Q: What surface of the target does this nanobody cover?

A: The modelled site is a stretch of beta strands and adjoining loops on a twin-arginine translocation signal domain-containing protein from Halobacteria.

Q: The target's sequence is: MMPSRRTFLRSGGIAAIGGLAGCLTDDTEPKAVIEHIRLENHRRETGYVFTVRILEEDEVLFEEIRELGAAGEGKAYADFESPLSSPGQYTIQVDVDGDSANVDTQSLISESKECLRLQFYLGASTLHHEHTSYGCE

The starting nanobody is: EVQLVESGGGLVQPGRSLTLSCAASGFTFSTATMGWYRQAPGKQRELVAAILRDRTAYADSVKGRFTISRDNAKNSIYLQMNSLRPEDTALYYCAALTAGKSSETYWGQGTQVTVSS

Computed backbone of the complex, before any changes:
């Protein structure tokens, strides 16, 4: 079933007032549940500082900083379980040395797949990200 | 215009201490992630320490010896460097990662720290 953007129109002649905004853009869009964010440093030369932010529009709701050691030397990863308590429409931003990934949760979910696990990893050339979306249980 | 101005570098003997300062302007300082990086000749720039609000992170090579701090009233960060070693010799850069969807990373010009007898 498609995430519902209310198909339109309530009866009534007041199309230029609240009816349009209420029907098409209301809370029918799915909201993401971020269950897990994993950070990994795959470079073996040195450690790197990862900054993680989760934003709703431009408001920062979660922010953390972690130094991840060189790959193979332990502590080259970090895990954040359920960083927010509420479903929402979020942007996840991860930065390492000015190399940034920005991920819009709305592009990753659907009405039947609202839960997300995300992985960000610093590879040989750049910062990468991957996700798994699924139905919340 | 974003500006980051480092100061406090110099020549010091091993085992001594030094404090670096970075004065910032042109962005919302209190929400930015601020940090110190260093680059020795022939090496890549590497993290030394970073601070986000009241949270800090340190490279393993400096833990227990270096302390980063911030003063939002003065738009400044500091790096207290104790028990300096020759391998700490590098050009030290202040860095800022601004908050928000259009975040950017800014770098200062650097201040030289040389640890030698």
């Amino acid at each position: 079933m498609m995430p519902s953007r209310r198909t339109f129109l309530r009866s009534g002649g007041i199309a230029a007032i609240g009816g349009l905004a209420g029907c098409l853009t209301d809370d029918t869009e799915p909201k993401a549940v971020i269950e897990h964010i994993r950070l990994e440093n795959h470079r073996r030369e040195t450690g790197y500082v990862f900054t993680v932010r989760i934003l709703e529009e431009d408001e920062v709701l979660f922010e953390e900083i972690r130094e991840l050691g060189a790959a193979g030397e332990g502590k080259a990863y970090a895990d954040f379980e359920s960083p927010l308590s509420s479903p929402g429409q979020y942007t996840i931003q991860v930065d390492v040395d000015g190399d940034s990934a920005n991920v819009d949760t709305q592009s990753l979910i659907s009405e039947s797949k609202e839960c997300l696990r995300l992985q960000f990893y610093l590879g040989a050339s750049t910062l990468h990200h991957e996700h798994t979306s699924y139905g919340c249980e | 215009e974003v500006q980051l101005v480092e100061s406090g570098g110099g020549l010091v003997q091993p085992g001594r201490s030094l404090t670096l300062s970075c004065a910032a302007s042109g962005f919302t300082f209190s929400t930015a992630t601020m940090g110190w990086y260093r680059q020795a000749p022939g090496k890549q720039r590497e993290l030394v320490a970073a601070i986000l609000r009241d949270r800090t992170a340190y490279a393993d090579s400096v833990k227990g010896r270096f302390t980063i701090s911030r003063d939002n009233a003065k738009n400044s960060i500091y790096l207290q460097m104790n028990s300096l070693r020759p391998e700490d010799t590098a050009l030290y850069y202040c860095a800022a990662l601004t908050a928000g969807k259009s975040s950017e990373t800014y770098w200062g010009q650097g201040t030289q720290v040389t640890v030698s007898s």

How should I read the results?

A: The structures and the effect of each swap are computed, not measured. Numbering runs sequentially along each chain, without an antibody scheme. Every swap is on the binder, whose binding loops are CDR1, CDR2 and CDR3.

Q: Does Tyr58Arg + Lys101Pro give stronger binding than the starting design?

A: No, predicted binding weakens. CDR2 trades an aromatic ring for a positive charge, while CDR3 trades a charge for a backbone-constraining proline. Neither this design nor the start can be placed reliably on the target, so contacts cannot explain the result.

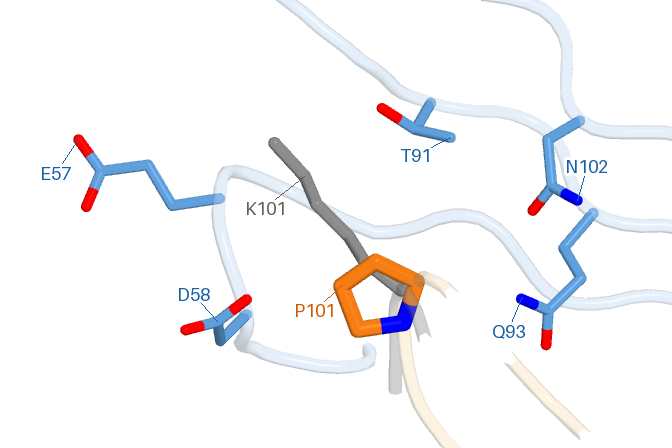
Lys101Pro, with the old side chain gray, the new one orange, and target residues Glu57, Asp58, Thr91, Gln93 and Asn102 blue. The close-ups each come from a single predicted structure, whose polar contacts are dashed; a bond that most other predictions lack is treated as absent in the text.

Q: Does Thr33Glu + Leu97Trp compromise binding relative to the start?

A: Yes, it is predicted to. An acid enters CDR1 and a bulky aromatic enters CDR3, but the binder's placement stays too uncertain to say what either meets.

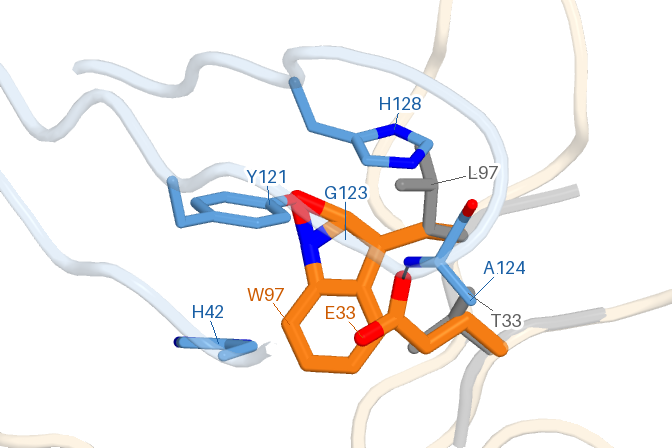
Thr33Glu + Leu97Trp, with the old binder laid onto the new pose, beside target residues including His42, Tyr121 and His128.

Q: Any binding penalty from Ala50Phe + Leu97Asn?

A: Yes, a predicted penalty against the start. A small CDR2 side chain becomes a large ring, and a hydrophobic one in CDR3 turns polar. There are no trustworthy contacts to show which matters.

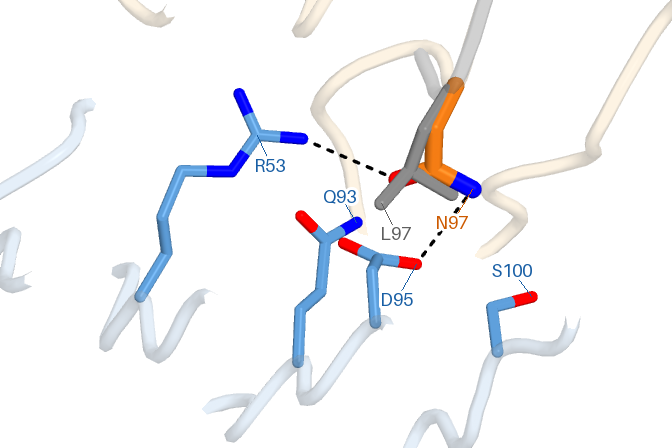
Leu97Asn, with the old binder laid onto the new pose, beside target Arg53, Gln93, Asp95 and Ser100.

Q: True or false: Tyr58Glu + Gly100Asp strengthens binding to the target.

A: False; modelled binding is weaker than the start's. Both swaps add negative charge, and losing glycine may restrict how CDR3 bends, though without a settled pose that is conjecture.

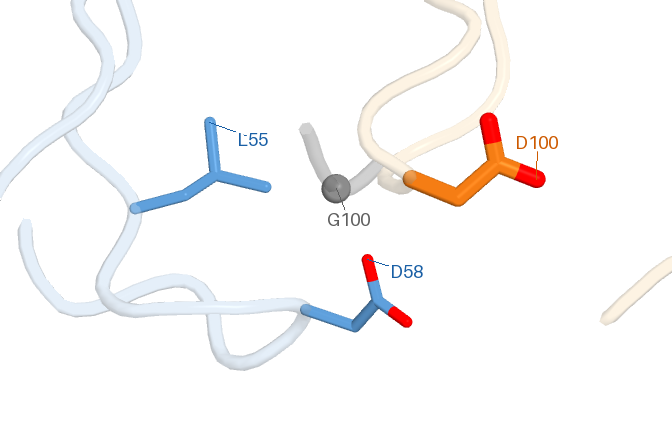
Gly100Asp, with the old binder laid onto the new pose, beside target Leu55 and Asp58.

Q: Would Ala32Val + Leu52Lys make the binder better?

A: Probably not; it looks worse than the start in the prediction. CDR1 gains a branched side chain, and a hydrophobic CDR2 residue becomes positively charged. Their partners on the target, if any, are unclear.

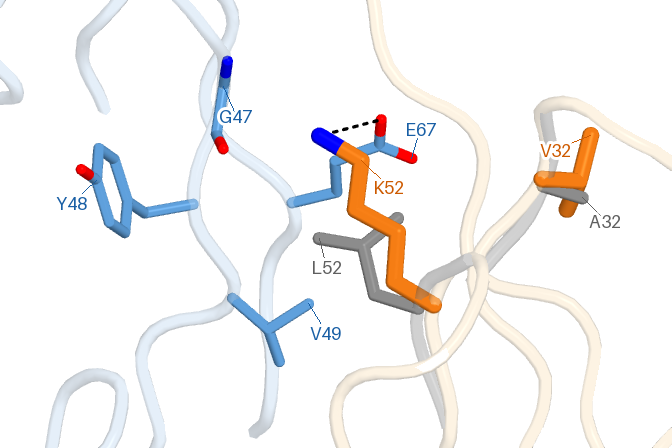
Ala32Val + Leu52Lys, with the old binder laid onto the new pose, beside target Gly47, Tyr48, Val49 and Glu67.

Q: Does Arg53Glu + Thr98Tyr bring about stronger binding than the start?

A: No, computed binding weakens. This reverses a charge in CDR2 and adds an aromatic ring to CDR3, with no dependable interface to interpret.

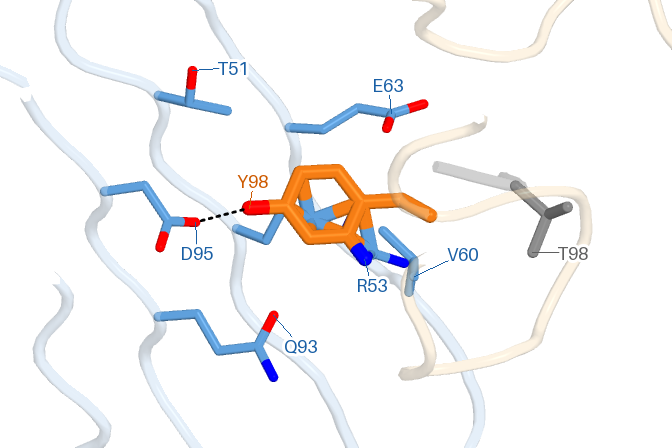
Thr98Tyr, with the old binder laid onto the new pose, beside target residues including Thr51, Arg53, Glu63 and Asp95.

Q: Does Leu97Glu + Thr105Tyr compromise binding?

A: Yes, predicted binding falls below the start's. CDR3 takes on both an acid and a large ring, but where they sit against the target is unresolved.

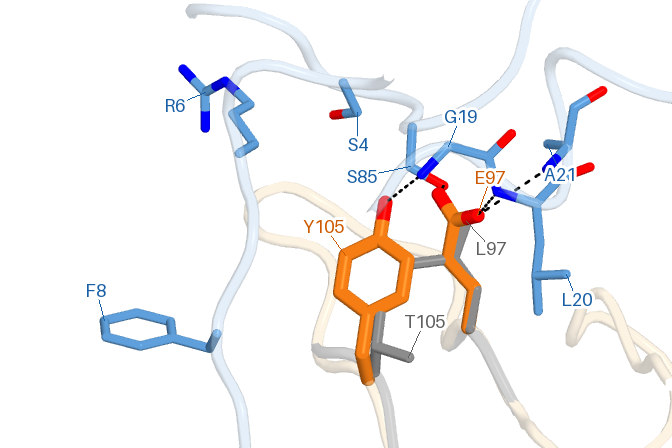
Leu97Glu + Thr105Tyr, with the old binder laid onto the new pose, beside target residues including Arg6, Phe8 and Leu20.

Q: Any penalty from Leu52Arg + Gly100Ser?

A: Yes, a penalty is predicted. CDR2 gains a positive charge and CDR3 loses a flexible glycine, again without a reliable pose to supply a reason. The start remains the best design so far.

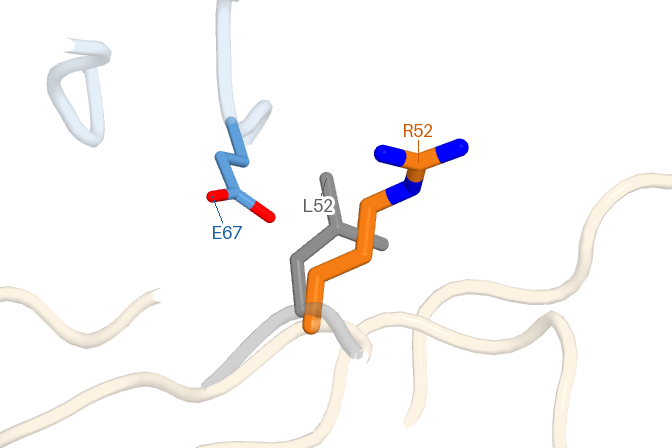
Leu52Arg, with the old binder laid onto the new pose, beside target Glu67.

Q: True or false: Arg55Gln + Leu97Phe strengthens binding.

A: True, predicted binding improves greatly, and the binder now has a well-defined pose. In CDR2, Gln55 hydrogen-bonds to the backbone of target Glu63 and Ile65 and rests against target Glu64 and Ile65. In CDR3, Phe97 lies against the target loop at Asp97 and Gly98.

Glutamine's amide can both donate and accept hydrogen bonds, which plausibly suits exposed strand backbone, while a flat ring may fit the shallow surface by a glycine. Neither swap can be credited alone, and both carry forward.

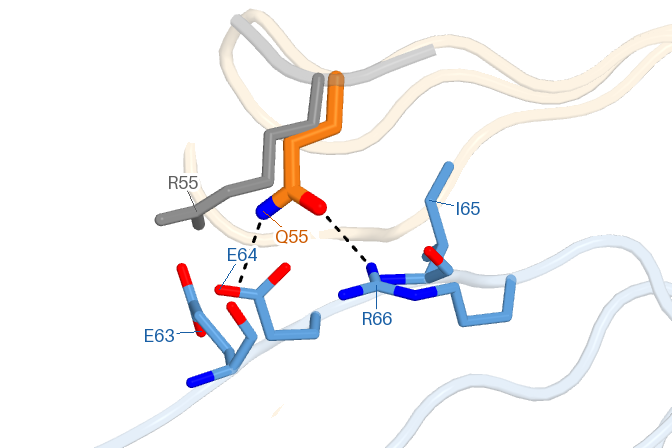
Arg55Gln beside target Glu63, Glu64, Ile65 and Arg66.

Q: Would adding Ser103Ala + Thr105Ser make the binder better?

A: Probably, yes; the predicted gain is large. Both swaps trim CDR3. Binder Ser103 hydrogen-bonds to target Ser100, whereas alanine only grazes it. Binder Thr105 sits against target Gly98, whereas serine just brushes that residue and target Asp97. Binder Thr33 also loses its hydrogen bond to target Arg53.

These losses do not explain the gain, although smaller side chains might let the loop settle more comfortably. Both swaps join the best design so far.

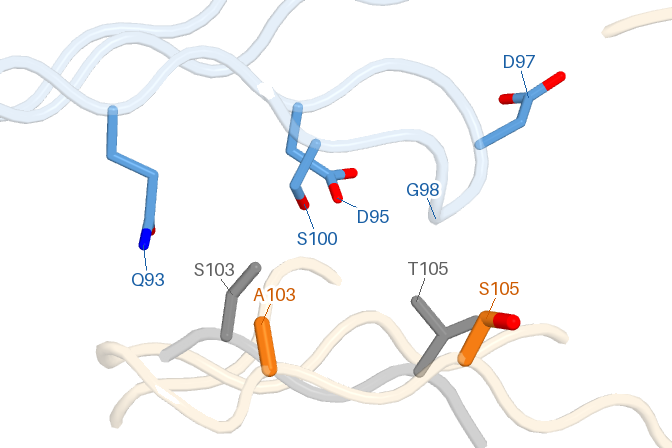
Ser103Ala + Thr105Ser beside target Gln93, Asp95, Asp97, Gly98 and Ser100.

Q: Does Ala99Leu + Ser102Asn give stronger binding than the best design so far?

A: Yes, stronger binding is predicted. In CDR3, Ala99 hardly reaches target Arg53, but leucine packs against both it and target Asp95, perhaps covering the nonpolar parts of their side chains. Binder position 102 makes no lasting contact as either serine or asparagine.

Elsewhere, binder Arg53 gains packing with target Glu63, as does binder Ala57 with target Ile65, and binder Gly100 gains a backbone hydrogen bond to target Asp95. Hydrogen bonds from binder Thr31 to target Arg53 and binder Thr33 to target Thr51 disappear, along with Phe97's packing against target Gly98. Leucine's role is suggestive but not isolated. Both swaps are kept.

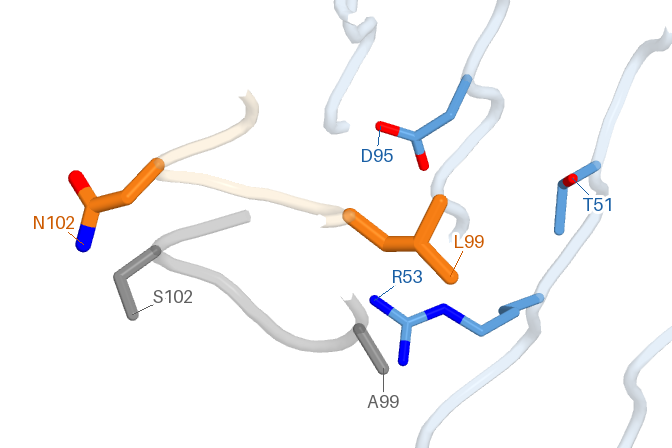
Ala99Leu + Ser102Asn beside target Thr51, Arg53 and Asp95.

Q: Does Lys101Met + Ser105Asp compromise binding relative to that design?

A: Yes, severely, according to the prediction. Before the swaps, CDR3's Lys101 skims target Gln93 and Asn102, and its Ser105 skims target Asp97 and Gly98. Afterward, the binder has no reliable placement. An aspartate near target Asp97 may be repelled, but losing the lysine could matter too. Neither swap is kept.

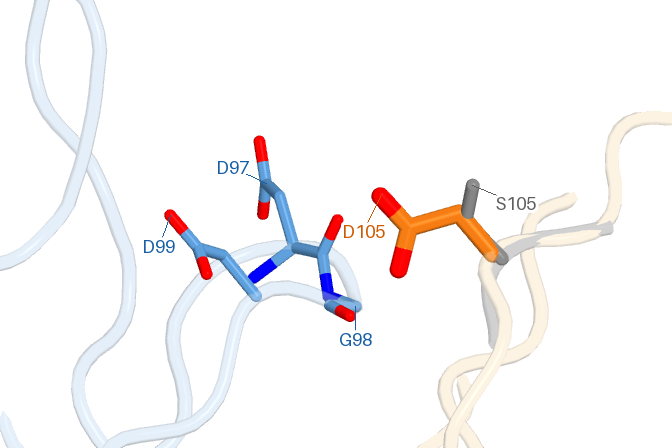
Ser105Asp, with the variant laid onto the earlier design's pose, beside target Asp97, Gly98 and Asp99.

Q: Any binding penalty from Gly100Gln + Ala103His?

A: Yes, a large predicted penalty against the best design so far. Binder Gly100 makes backbone hydrogen bonds to target Asp95 and Ser100; glutamine loses them and only grazes target Gln93. Binder Ala103 lightly touches target Asp95, Gly98 and Ser100, while histidine hydrogen-bonds to target Gln93 and presses against it and target Ser100.

Binder Thr31 and Thr33 regain their bonds to target Arg53 and Thr51, but binder Arg53, Ala57 and Leu99 lose packing with target Glu63, Ile65 and Asp95, respectively. The added bulk may keep CDR3 from lying close. Both swaps are dropped.

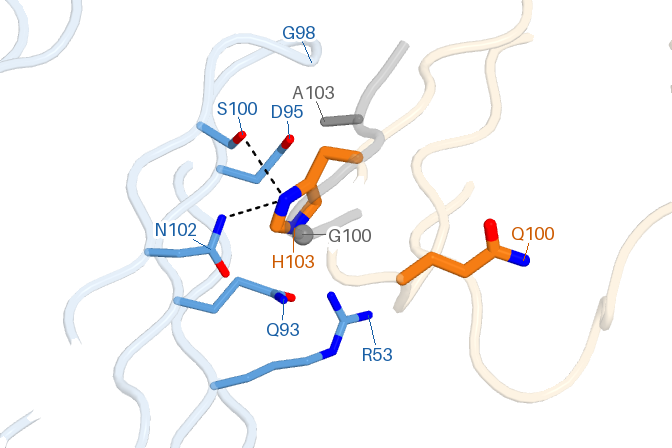
Gly100Gln + Ala103His beside target Arg53, Gln93, Asp95, Gly98, Ser100 and Asn102.

Q: True or false: Thr33Ile + Leu52Ile strengthens binding.

A: False; computed binding gets far weaker. In the best design so far, CDR1's Thr33 just reaches target Thr51, and CDR2's Leu52 nestles against target Glu63 and Ile65. With the isoleucines, the pose becomes uncertain. Isoleucine branches nearer the backbone than leucine and might spoil that fit, though losing threonine's hydroxyl could also contribute. Neither carries forward.

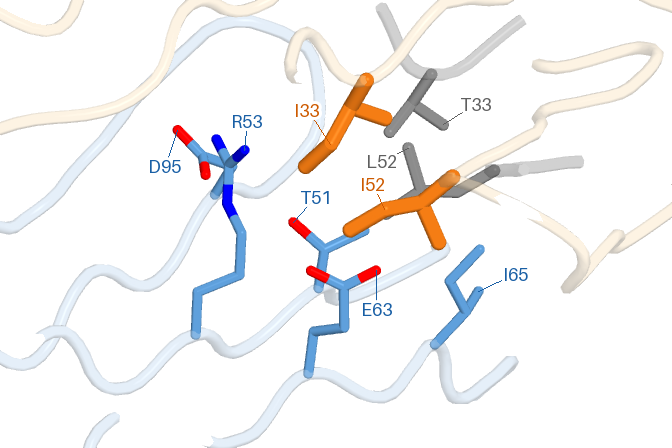
Thr33Ile + Leu52Ile beside target Thr51, Arg53, Glu63, Ile65 and Asp95.

Q: Would Leu99Ala + Ser105Lys make the binder better?

A: Probably not; it is predicted to be far worse than the best design so far. Alanine gives up leucine's packing against target Arg53 and Asp95, keeping only a faint touch on the arginine. Lysine replaces serine's light contacts with a salt bridge to target Asp95 and packing against target Gly98.

The pose also shifts. Binder Thr31 and Thr33 gain hydrogen bonds to target Arg53, and binder Leu52 meets target Glu64, but binder Gln44, Leu47 and Ala57 lose packing with target Glu45, Tyr48 and Ile65, respectively. The new contacts apparently cannot repay those losses, and the pair is dropped.

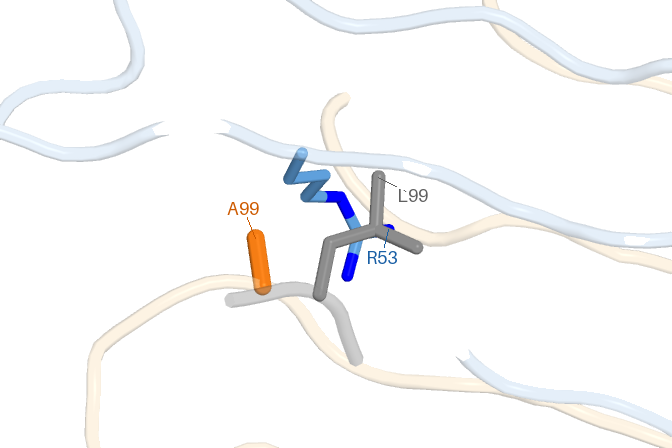
Leu99Ala, with the old binder laid onto the new pose, beside target Arg53.

Q: Which design is best overall?

A: The one carrying Arg55Gln + Leu97Phe + Ala99Leu + Ser102Asn + Ser103Ala + Thr105Ser. It has a confidently modelled interface and is predicted to bind far better than the start.

Its sequence is: EVQLVESGGGLVQPGRSLTLSCAASGFTFSTATMGWYRQAPGKQRELVAAILRDQTAYADSVKGRFTISRDNAKNSIYLQMNSLRPEDTALYYCAAFTLGKNAESYWGQGTQVTVSS

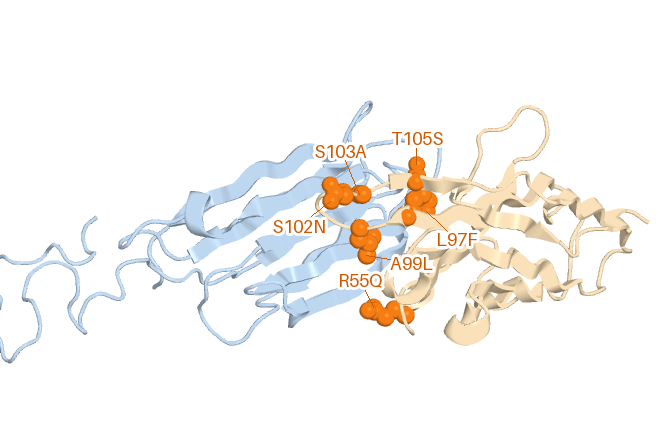
The whole final complex, with the target pale blue, the binder pale orange, and side chains that differ from the start as orange spheres.

Q: What does this target want from a binder?

A: Along the target strand from Glu63 to Glu67, the predictions favor a CDR2 with an amide at 55 for backbone hydrogen bonds, Leu52 and Ala57 for packing, and Arg53 for a salt bridge to target Glu63. In CDR3, they favor phenylalanine at 97 against target Asp97, leucine at 99 across target Arg53 and Asp95, glycine at 100 for backbone bonds, and small residues at 103 and 105.

The binder's framework takes part too: Tyr37 hydrogen-bonds to target Asp97, Gln44 meets target Glu45, and Leu47 covers target Tyr48 and Val49. Binder Asp60 lies near the like-charged target Glu67, a possible but untested liability.

Because the swaps come in pairs, what to avoid at any one position is an inference. The predictions disfavor designs that replace binder Leu52 or Gly100, shrink Leu99, put bulk at 103, or put bulk or charge at 105. Designs with tryptophan, asparagine or glutamate at 97 also fare worse, so aromatic character alone may not suffice. Overall, they favor preserving a close fit over adding a hydrogen bond or salt bridge at its expense.